# A minibinder for a bacterial acetyltransferase

The target was a putative colanic acid biosynthesis acetyltransferase from bacteria.

Target sequence: MHAWRRFLLRCFGARIGTGAHPYPKCRVWAPWNLVMGAHSCLADHVDCYSVAPITIGAYATVSQYSYLCAATHDYSADDFALRPKPITIGARAWVAADAFVGPGVTVGEGAVVGARASVFKDVPAWAVVGGNPARFLKWRVIRDGTTERS

Starting binder: HNMSGLSKKEQEKERLLERLDDAIDLLMMIGSINAAIASETKDKELKRKALAGVKKAAEMYKIVVEMYEKVAQ

This is the structural model for those sequences.
Amino acid sequence: MHAWRRFLLRCFGARIGTGAHPYPKCRVWAPWNLVMGAHSCLADHVDCYSVAPITIGAYATVSQYSYLCAATHDYSADDFALRPKPITIGARAWVAADAFVGPGVTVGEGAVVGARASVFKDVPAWAVVGGNPARFLKWRVIRDGTTERS
Amino acid sequence: HNMSGLSKKEQEKERLLERLDDAIDLLMMIGSINAAIASETKDKELKRKALAGVKKAAEMYKIVVEMYEKVAQ
Repeated sequence: MHAWRRFLLRCFGARIGTGAHPYPKCRVWAPWNLVMGAHSCLADHVDCYSVAPITIGAYATVSQYSYLCAATHDYSADDFALRPKPITIGARAWVAADAFVGPGVTVGEGAVVGARASVFKDVPAWAVVGGNPARFLKWRVIRDGTTERS
Repeated sequence: HNMSGLSKKEQEKERLLERLDDAIDLLMMIGSINAAIASETKDKELKRKALAGVKKAAEMYKIVVEMYEKVAQ
């Protein structure tokens, strides 16, 4: 199923890396604006609102029900203009379930966006953020299977 | 009956039908989402890209539905 989804999205101009997992119920608005790095994941019910470019780095995971919102409306303009702003999810980053990532945001390499967080500002590499609006909580700790790193 | 009670040939047919269904769902989603973008935006370039996406999705949808019907016979 994932190989088939990769093929379909590539037919619409998406750049999908080896082993990337665009899950069947993931919503991709404009696939030509999507880049998925190797072994990255867009889980079921992710709303990938790729009106502007959205880049998902290698080994990054965007968990179910999260919303990557790469555009806003200018409510001060008389035409209520749609304003695209690109999103970058860094390599090895994890956007946990039901999170919101706002237009123009870069989530740094290895960063974690906590479940149900709302991110309106860039997230530093290896930071853990949470809440609405999202705030720094701590630095990410990576365990290599034998020793904990801090 | 489920997939486990089918012959090998019938199992392959059912897997193909599932893939064609998935393609139909994706094409409908791309088409409807990009039609909404085209009606909402004032950006001429974005509108042009969205309408091209709608047209491509519709063309592929027709092909995939015909394939589905042919396989399902």

Nothing here was measured: the structures were computed, and every statement about binding was inferred from them.

## Along the binder's first helix

We began with L26M+K56L, one substitution in each binder helix, and this variant was predicted to bind less tightly than the starting design. Methionine is more flexible than leucine, and losing the lysine removed a charge. But neither binder could be placed reliably on the target, so we had no contacts to explain the result. The starting design remained the parent, the sequence on which the next round was built.

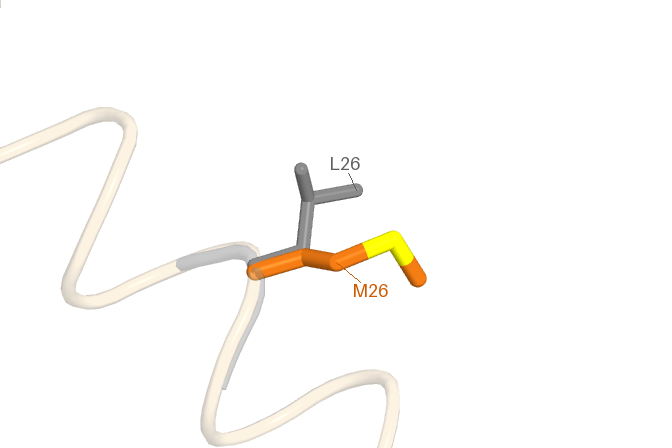
L26M, with the old binder laid onto the new pose and no target residue near enough to draw; in the close-ups, old side chains are gray, new ones orange and target residues blue. The close-ups each come from a single predicted structure, whose polar contacts are dashed; the discussion ignores those that don't recur across predictions.

In the second round, the prediction was that A36I strengthened binding, and it became the parent. The design now had a credible pose, yet the new isoleucine in the first helix made no consistent contact with the target. A larger hydrophobic side chain may have helped organize that face of the binder, but direct contacts did not explain the gain.

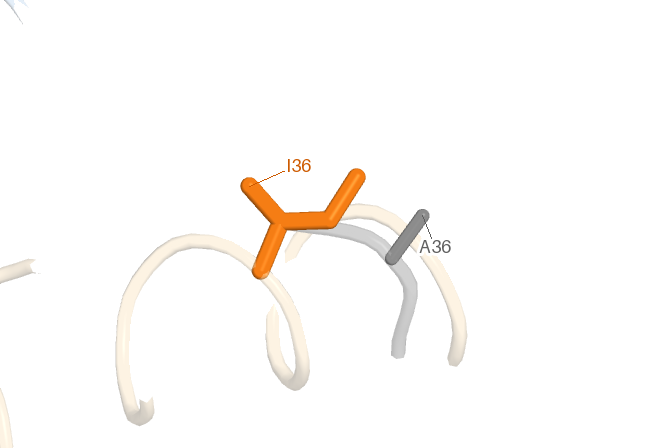
A36I, with no target residue close enough to be shown.

With D22E+I33L, computed binding improved over the parent, and both substitutions were carried forward. The binder's D22 had rested against the target's M1 and formed a salt bridge with its R5, whereas the longer E22 held no lasting contact. At binder position 33, isoleucine and leucine both lay against the target's W29. So the design improved while losing a salt bridge. Leucine suits a helix better than isoleucine, as glutamate does compared with aspartate, which could have mattered, though this round could not divide the credit.

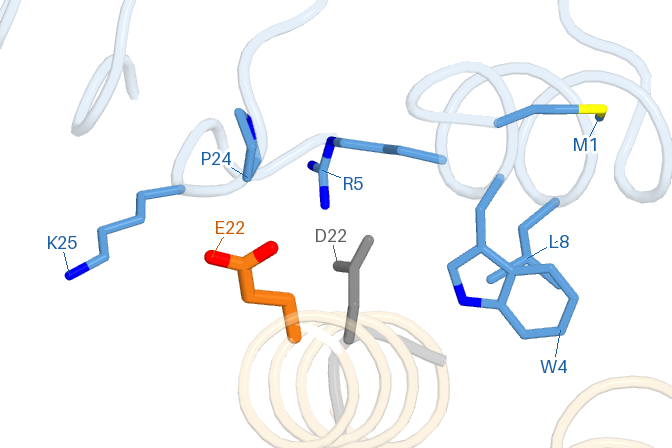
D22E beside the target's M1, W4, R5, L8, P24 and K25.

## Around the target's F12

The call for R19Y+K56Y was a large loss in predicted binding. In the first helix, the binder's R19 had only grazed the target's W4, and tyrosine merely brushed M1 and W4. In the second helix, K56 had done two jobs, lying against the target's F12 and hydrogen-bonding to the backbone of C11. Tyrosine touched both residues but lost that bond. A lysine offers a greasy stem with a polar tip, and a rigid ring may have been a poor replacement, although R19Y could also have been responsible. We kept the parent.

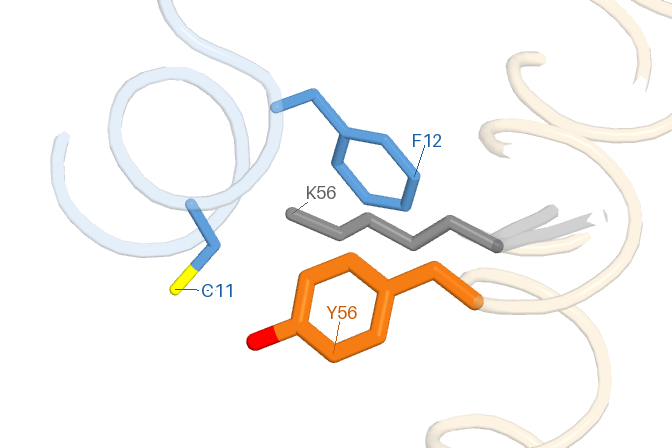
K56Y next to the target's C11 and F12.

The computed verdict on I30T was sharply reduced binding. The binder's I30, in the first helix, had nestled against the target's F12 and P31, and with threonine the design no longer had a dependable pose. Both side chains branch at the same carbon, but threonine is smaller and carries a hydroxyl. Since this substitution came alone, I would infer that the patch needed a full hydrophobic side chain. Isoleucine stayed.

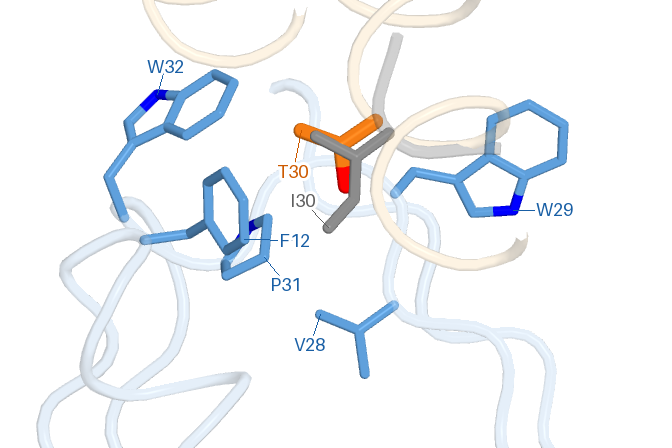
I30T among the target's F12, V28, W29, P31 and W32.

G53L, in the binder's second helix, strongly disfavored binding in the model and was dropped. Glycine had made only glancing contact with the target's F12, and with leucine the placement of the whole binder became uncertain. You might read a faint contact as a gap waiting to be filled. Here the likelier reading was that having no side chain let the helix approach closely, and leucine got in the way.

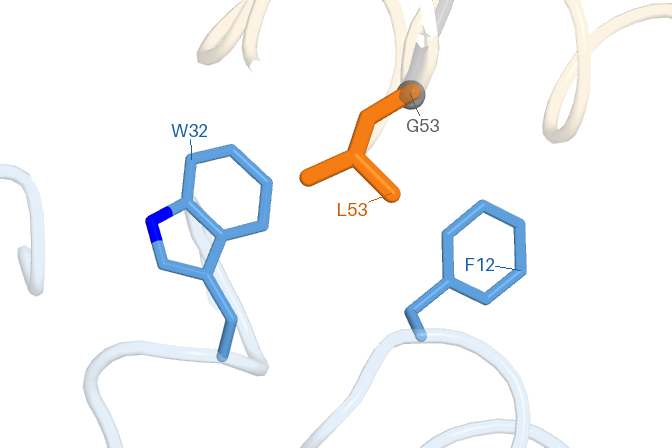
G53L near the target's F12 and W32, with the variant laid onto the earlier design's pose.

## The second helix and the target's N-terminus

The Y61H+V64A variant was predicted to bind more tightly than the parent, and it took over that role. Both positions lay in the binder's second helix, and neither engaged the target consistently before or after. Smaller side chains might have changed how the two helices settled together, but the contacts offered no explanation, and neither substitution was tested alone.

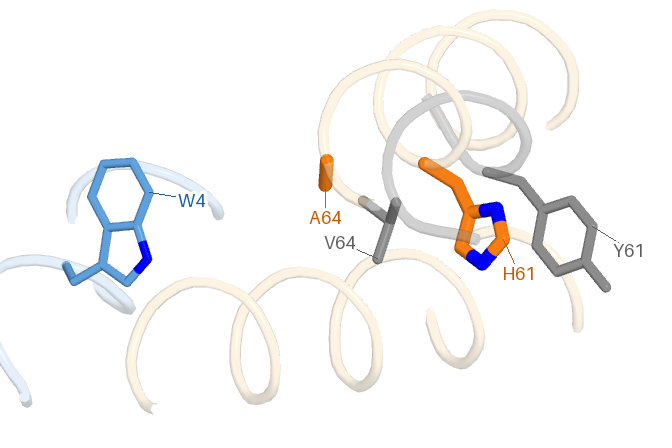
V64A and Y61H, shown with the target's W4.

For R19H+L20E+E22S, all in the first helix, the expectation was weaker binding, so the parent stood. In this parent, the binder's R19 lay against the target's M1 and W4, with a backbone hydrogen bond to W4. The shorter histidine kept the W4 contact but lost M1 and the bond. Position 20 stayed clear of the target as leucine or glutamate, and S22 just reached M1, where E22 had held no stable contact. Lost reach at position 19 was a plausible cause, as was swapping a hydrophobic residue for a charge at position 20.

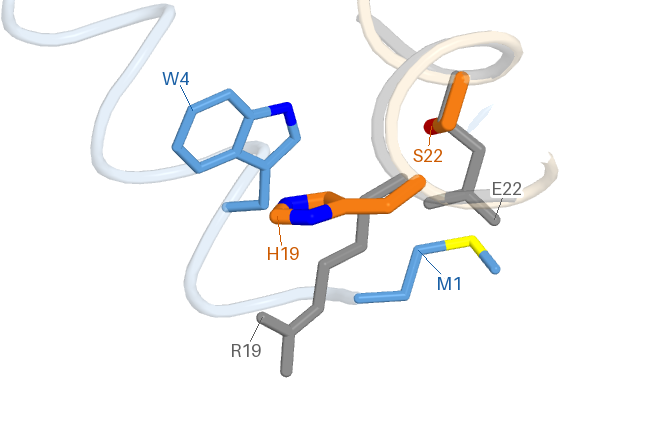
R19H and E22S beside the target's M1 and W4.

With R19W+K56I, modelled binding deteriorated against the parent, and neither substitution was kept. Tryptophan at binder position 19 preserved contact with the target's M1 and W4, but the backbone hydrogen bond disappeared. Likewise, isoleucine at position 56 still met F12 but had no polar tip for the backbone of C11. Hydrophobic contact alone seemed an incomplete replacement for these long, charged side chains, though we could not tell which position mattered more.

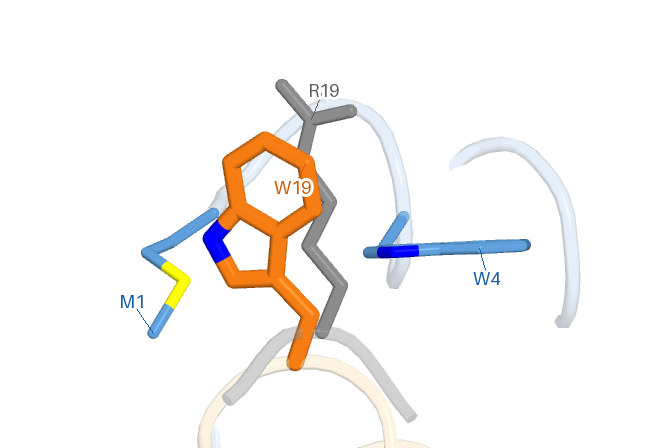
R19W alongside the target's M1 and W4.

## The target's W32 and the edges of the site

The call for N34D was no real change in predicted binding, and asparagine was retained. The binder's N34, in the first helix, had touched the target's W32 and hydrogen-bonded to the backbone of W29. Aspartate, nearly the same shape but lacking the amide donor, kept the W32 contact and lost the bond. Apparently that bond added little, or its loss was offset.

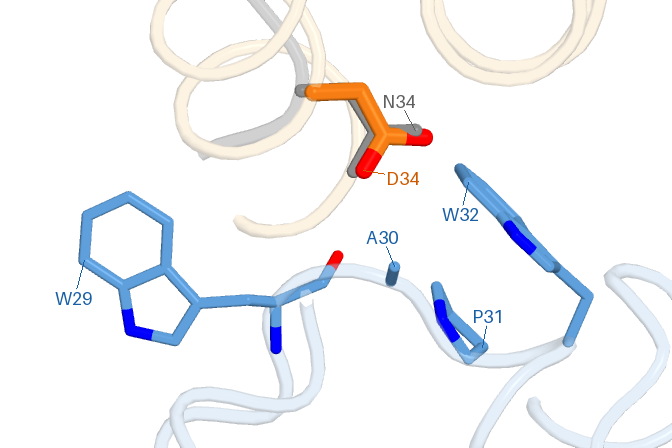
N34D near the target's W29, A30, P31 and W32.

The verdict on H1N+R19K+Y68H was improved binding in the prediction, and all three went into the new parent. Binder positions 1, at the chain's tip, and 68, in the second helix, had no persistent target contact in either form. K19 preserved what arginine had done, touching the target's M1 and W4 and keeping the backbone hydrogen bond.

The contacts changed elsewhere. The binder's E22 now lay against W4 and R5 and formed a salt bridge with R5, while its L26 lost touch with R5 and its L46 with W32. A small readjustment favoring E22 may have helped, but no single substitution could claim the gain.

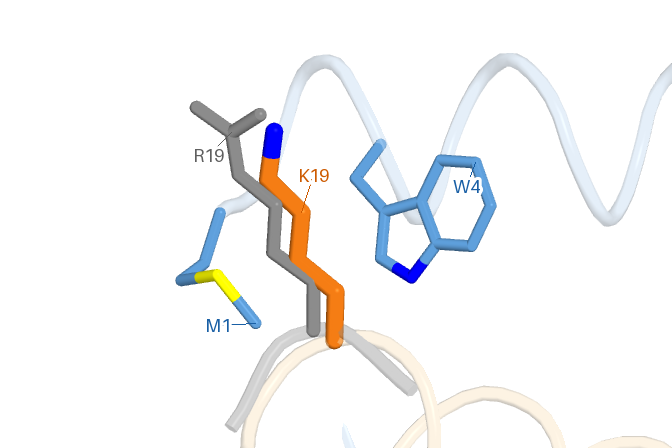
R19K with the target's M1 and W4.

K42T+K70A had a roughly neutral influence on computed binding and was not adopted. The binder's K42, in the loop between the helices, had hydrogen-bonded to the backbone of the target's D79, which the short threonine no longer reached. Position 70, near the end of the second helix, stayed off the target, and E22 lost its close packing with R5. The loop's hydrogen bond looked dispensable, at least in this combination.

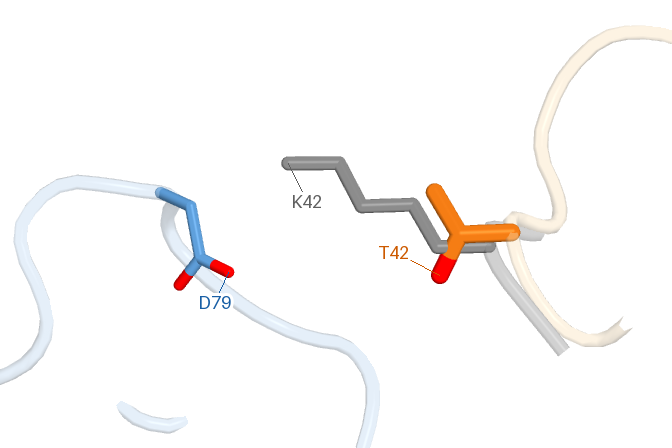
K42T and the target's D79.

The L26M+A50H variant was predicted to bind about as tightly as the parent, which we kept. The binder's L26 had sat against the target's L8 and L9, and methionine held these and extended to R5. In the second helix, A50 had only skimmed W32, while histidine made fuller contact. The extra contact brought no net benefit. Methionine seemed tolerable at position 26, although an offset between the two substitutions remained possible.

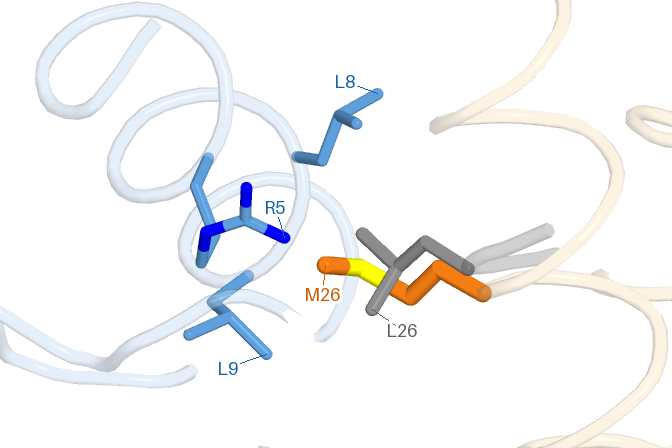
L26M beside the target's R5, L8 and L9.

## The first helix, from the target's W4 to its W29

The prediction for A23V was that it greatly weakened binding, and alanine stayed. Either residue at this binder position touched the target's W4 and L8, so the clue lay with the neighbors. K19 lost its backbone hydrogen bond to W4, and E22 lost contact with M1 and W4. I would infer that alanine fitted a tight space, and the branched valine pushed this stretch of helix away.

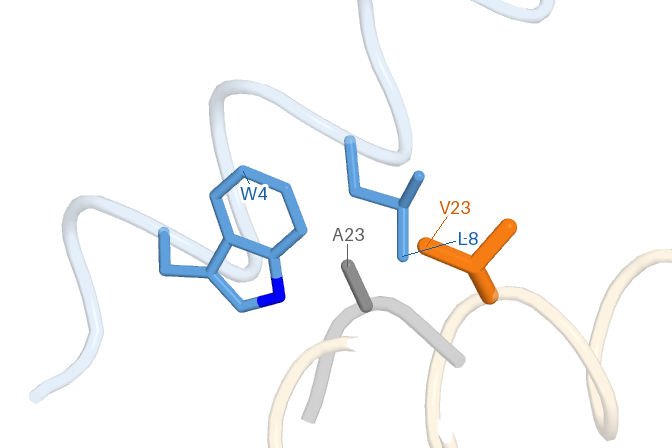
A23V against the target's W4 and L8.

With L33I, predicted binding fell far below the parent's, so leucine was kept. The binder's L33 had rested on the target's R27 and W29. Isoleucine touched W29, A30, W32, Y49 and V51, but the whole pose had shifted. The binder's E22 gained contact with the target's P24, M29 with W29, and I30 with W32. Meanwhile K19 lost M1, and E22 lost its packing with M1 and R5.

Moving a branch closer to the backbone apparently changed how the helix seated. This reversal also suggested that I33L had contributed in the third round, although the surrounding sequence had since changed.

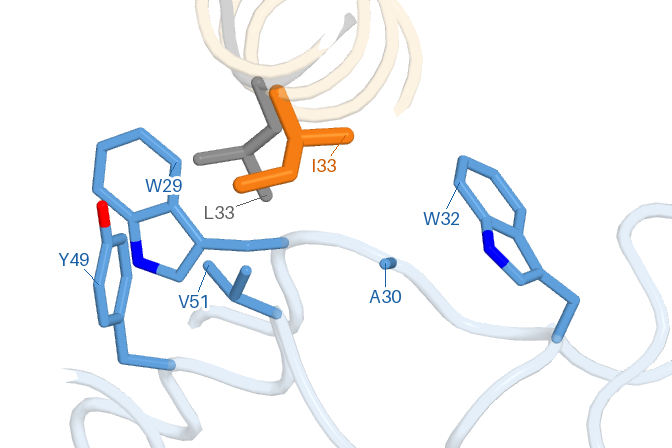
L33I with the target's W29, A30, W32, Y49 and V51, the old binder laid onto the new pose.

The call for E18V+E22M+L33W was a loss in modelled binding, and the parent held. Binder position 18 only grazed the target's M1 either way. M22 kept M1 and W4 but gave up R5, having no charge for the salt bridge. W33 spread across R27, V28 and W29, while the binder's M29 lost R27 and its K42 lost the bond to D79. The missing charge or the bulky ring could each have been costly, and this round did not separate them.

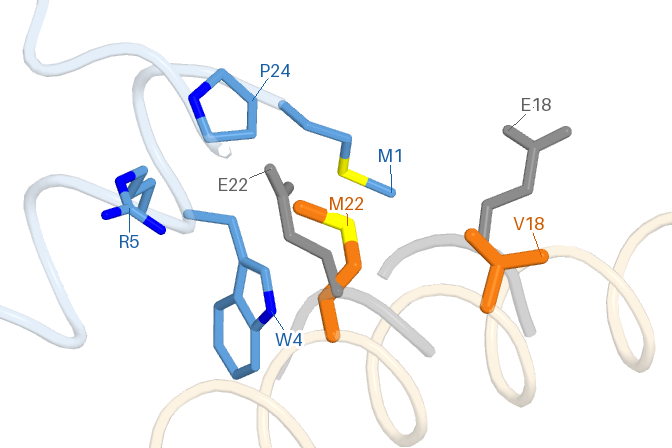
E22M and E18V near the target's M1, W4, R5 and P24.

## What the predictions favored

The best design came from the eleventh round and carried H1N, R19K, D22E, I33L, A36I, Y61H, V64A and Y68H. It had a confidently modelled interface and was predicted to bind far better than the start.

Final binder: NNMSGLSKKEQEKERLLEKLDEAIDLLMMIGSLNAIIASETKDKELKRKALAGVKKAAEMHKIAVEMHEKVAQ

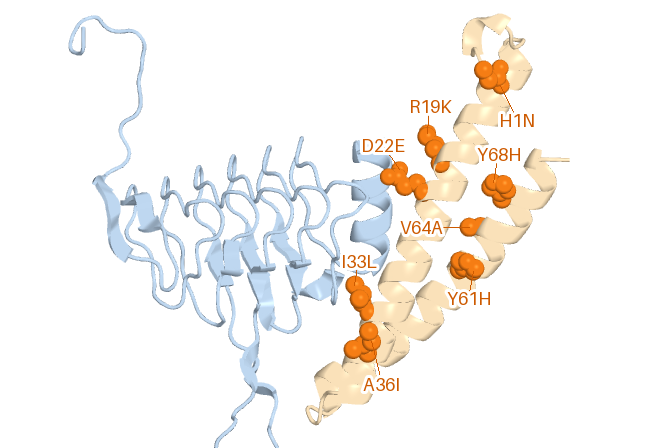
The final complex, with the target pale blue, the binder pale orange and side chains that differ from the start as orange spheres.

The predictions favored a hydrophobic face on the binder's first helix. L26 covered the target's L8 and L9, and I30 met F12 and P31, with L27, A57 and M60 also surrounding F12. L33, I36 and I37 gathered around the target's W29. The clearest preferences were for isoleucine over threonine at position 30 and leucine over isoleucine at 33. Small residues mattered too: alanine at 23, against W4 and L8, and glycine at 53, near F12.

Around that core, the favored designs had long, charged side chains: K19 at the target's M1 and W4, E22 paired with R5, and K56 spanning F12 and the C11 backbone. That evidence was softer, because these positions only changed in combinations. The hydrogen bonds from the binder's N34 and K42 appeared expendable.

For this target, then, the predictions argued against adding bulk at 23 or 53, polarity at 30 or an early branch at 33, and more tentatively against making 19, 22 or 56 hydrophobic. They favored side chains that let the first helix stay seated from the target's W4 to its W29, even when an alternative touched more of the surface.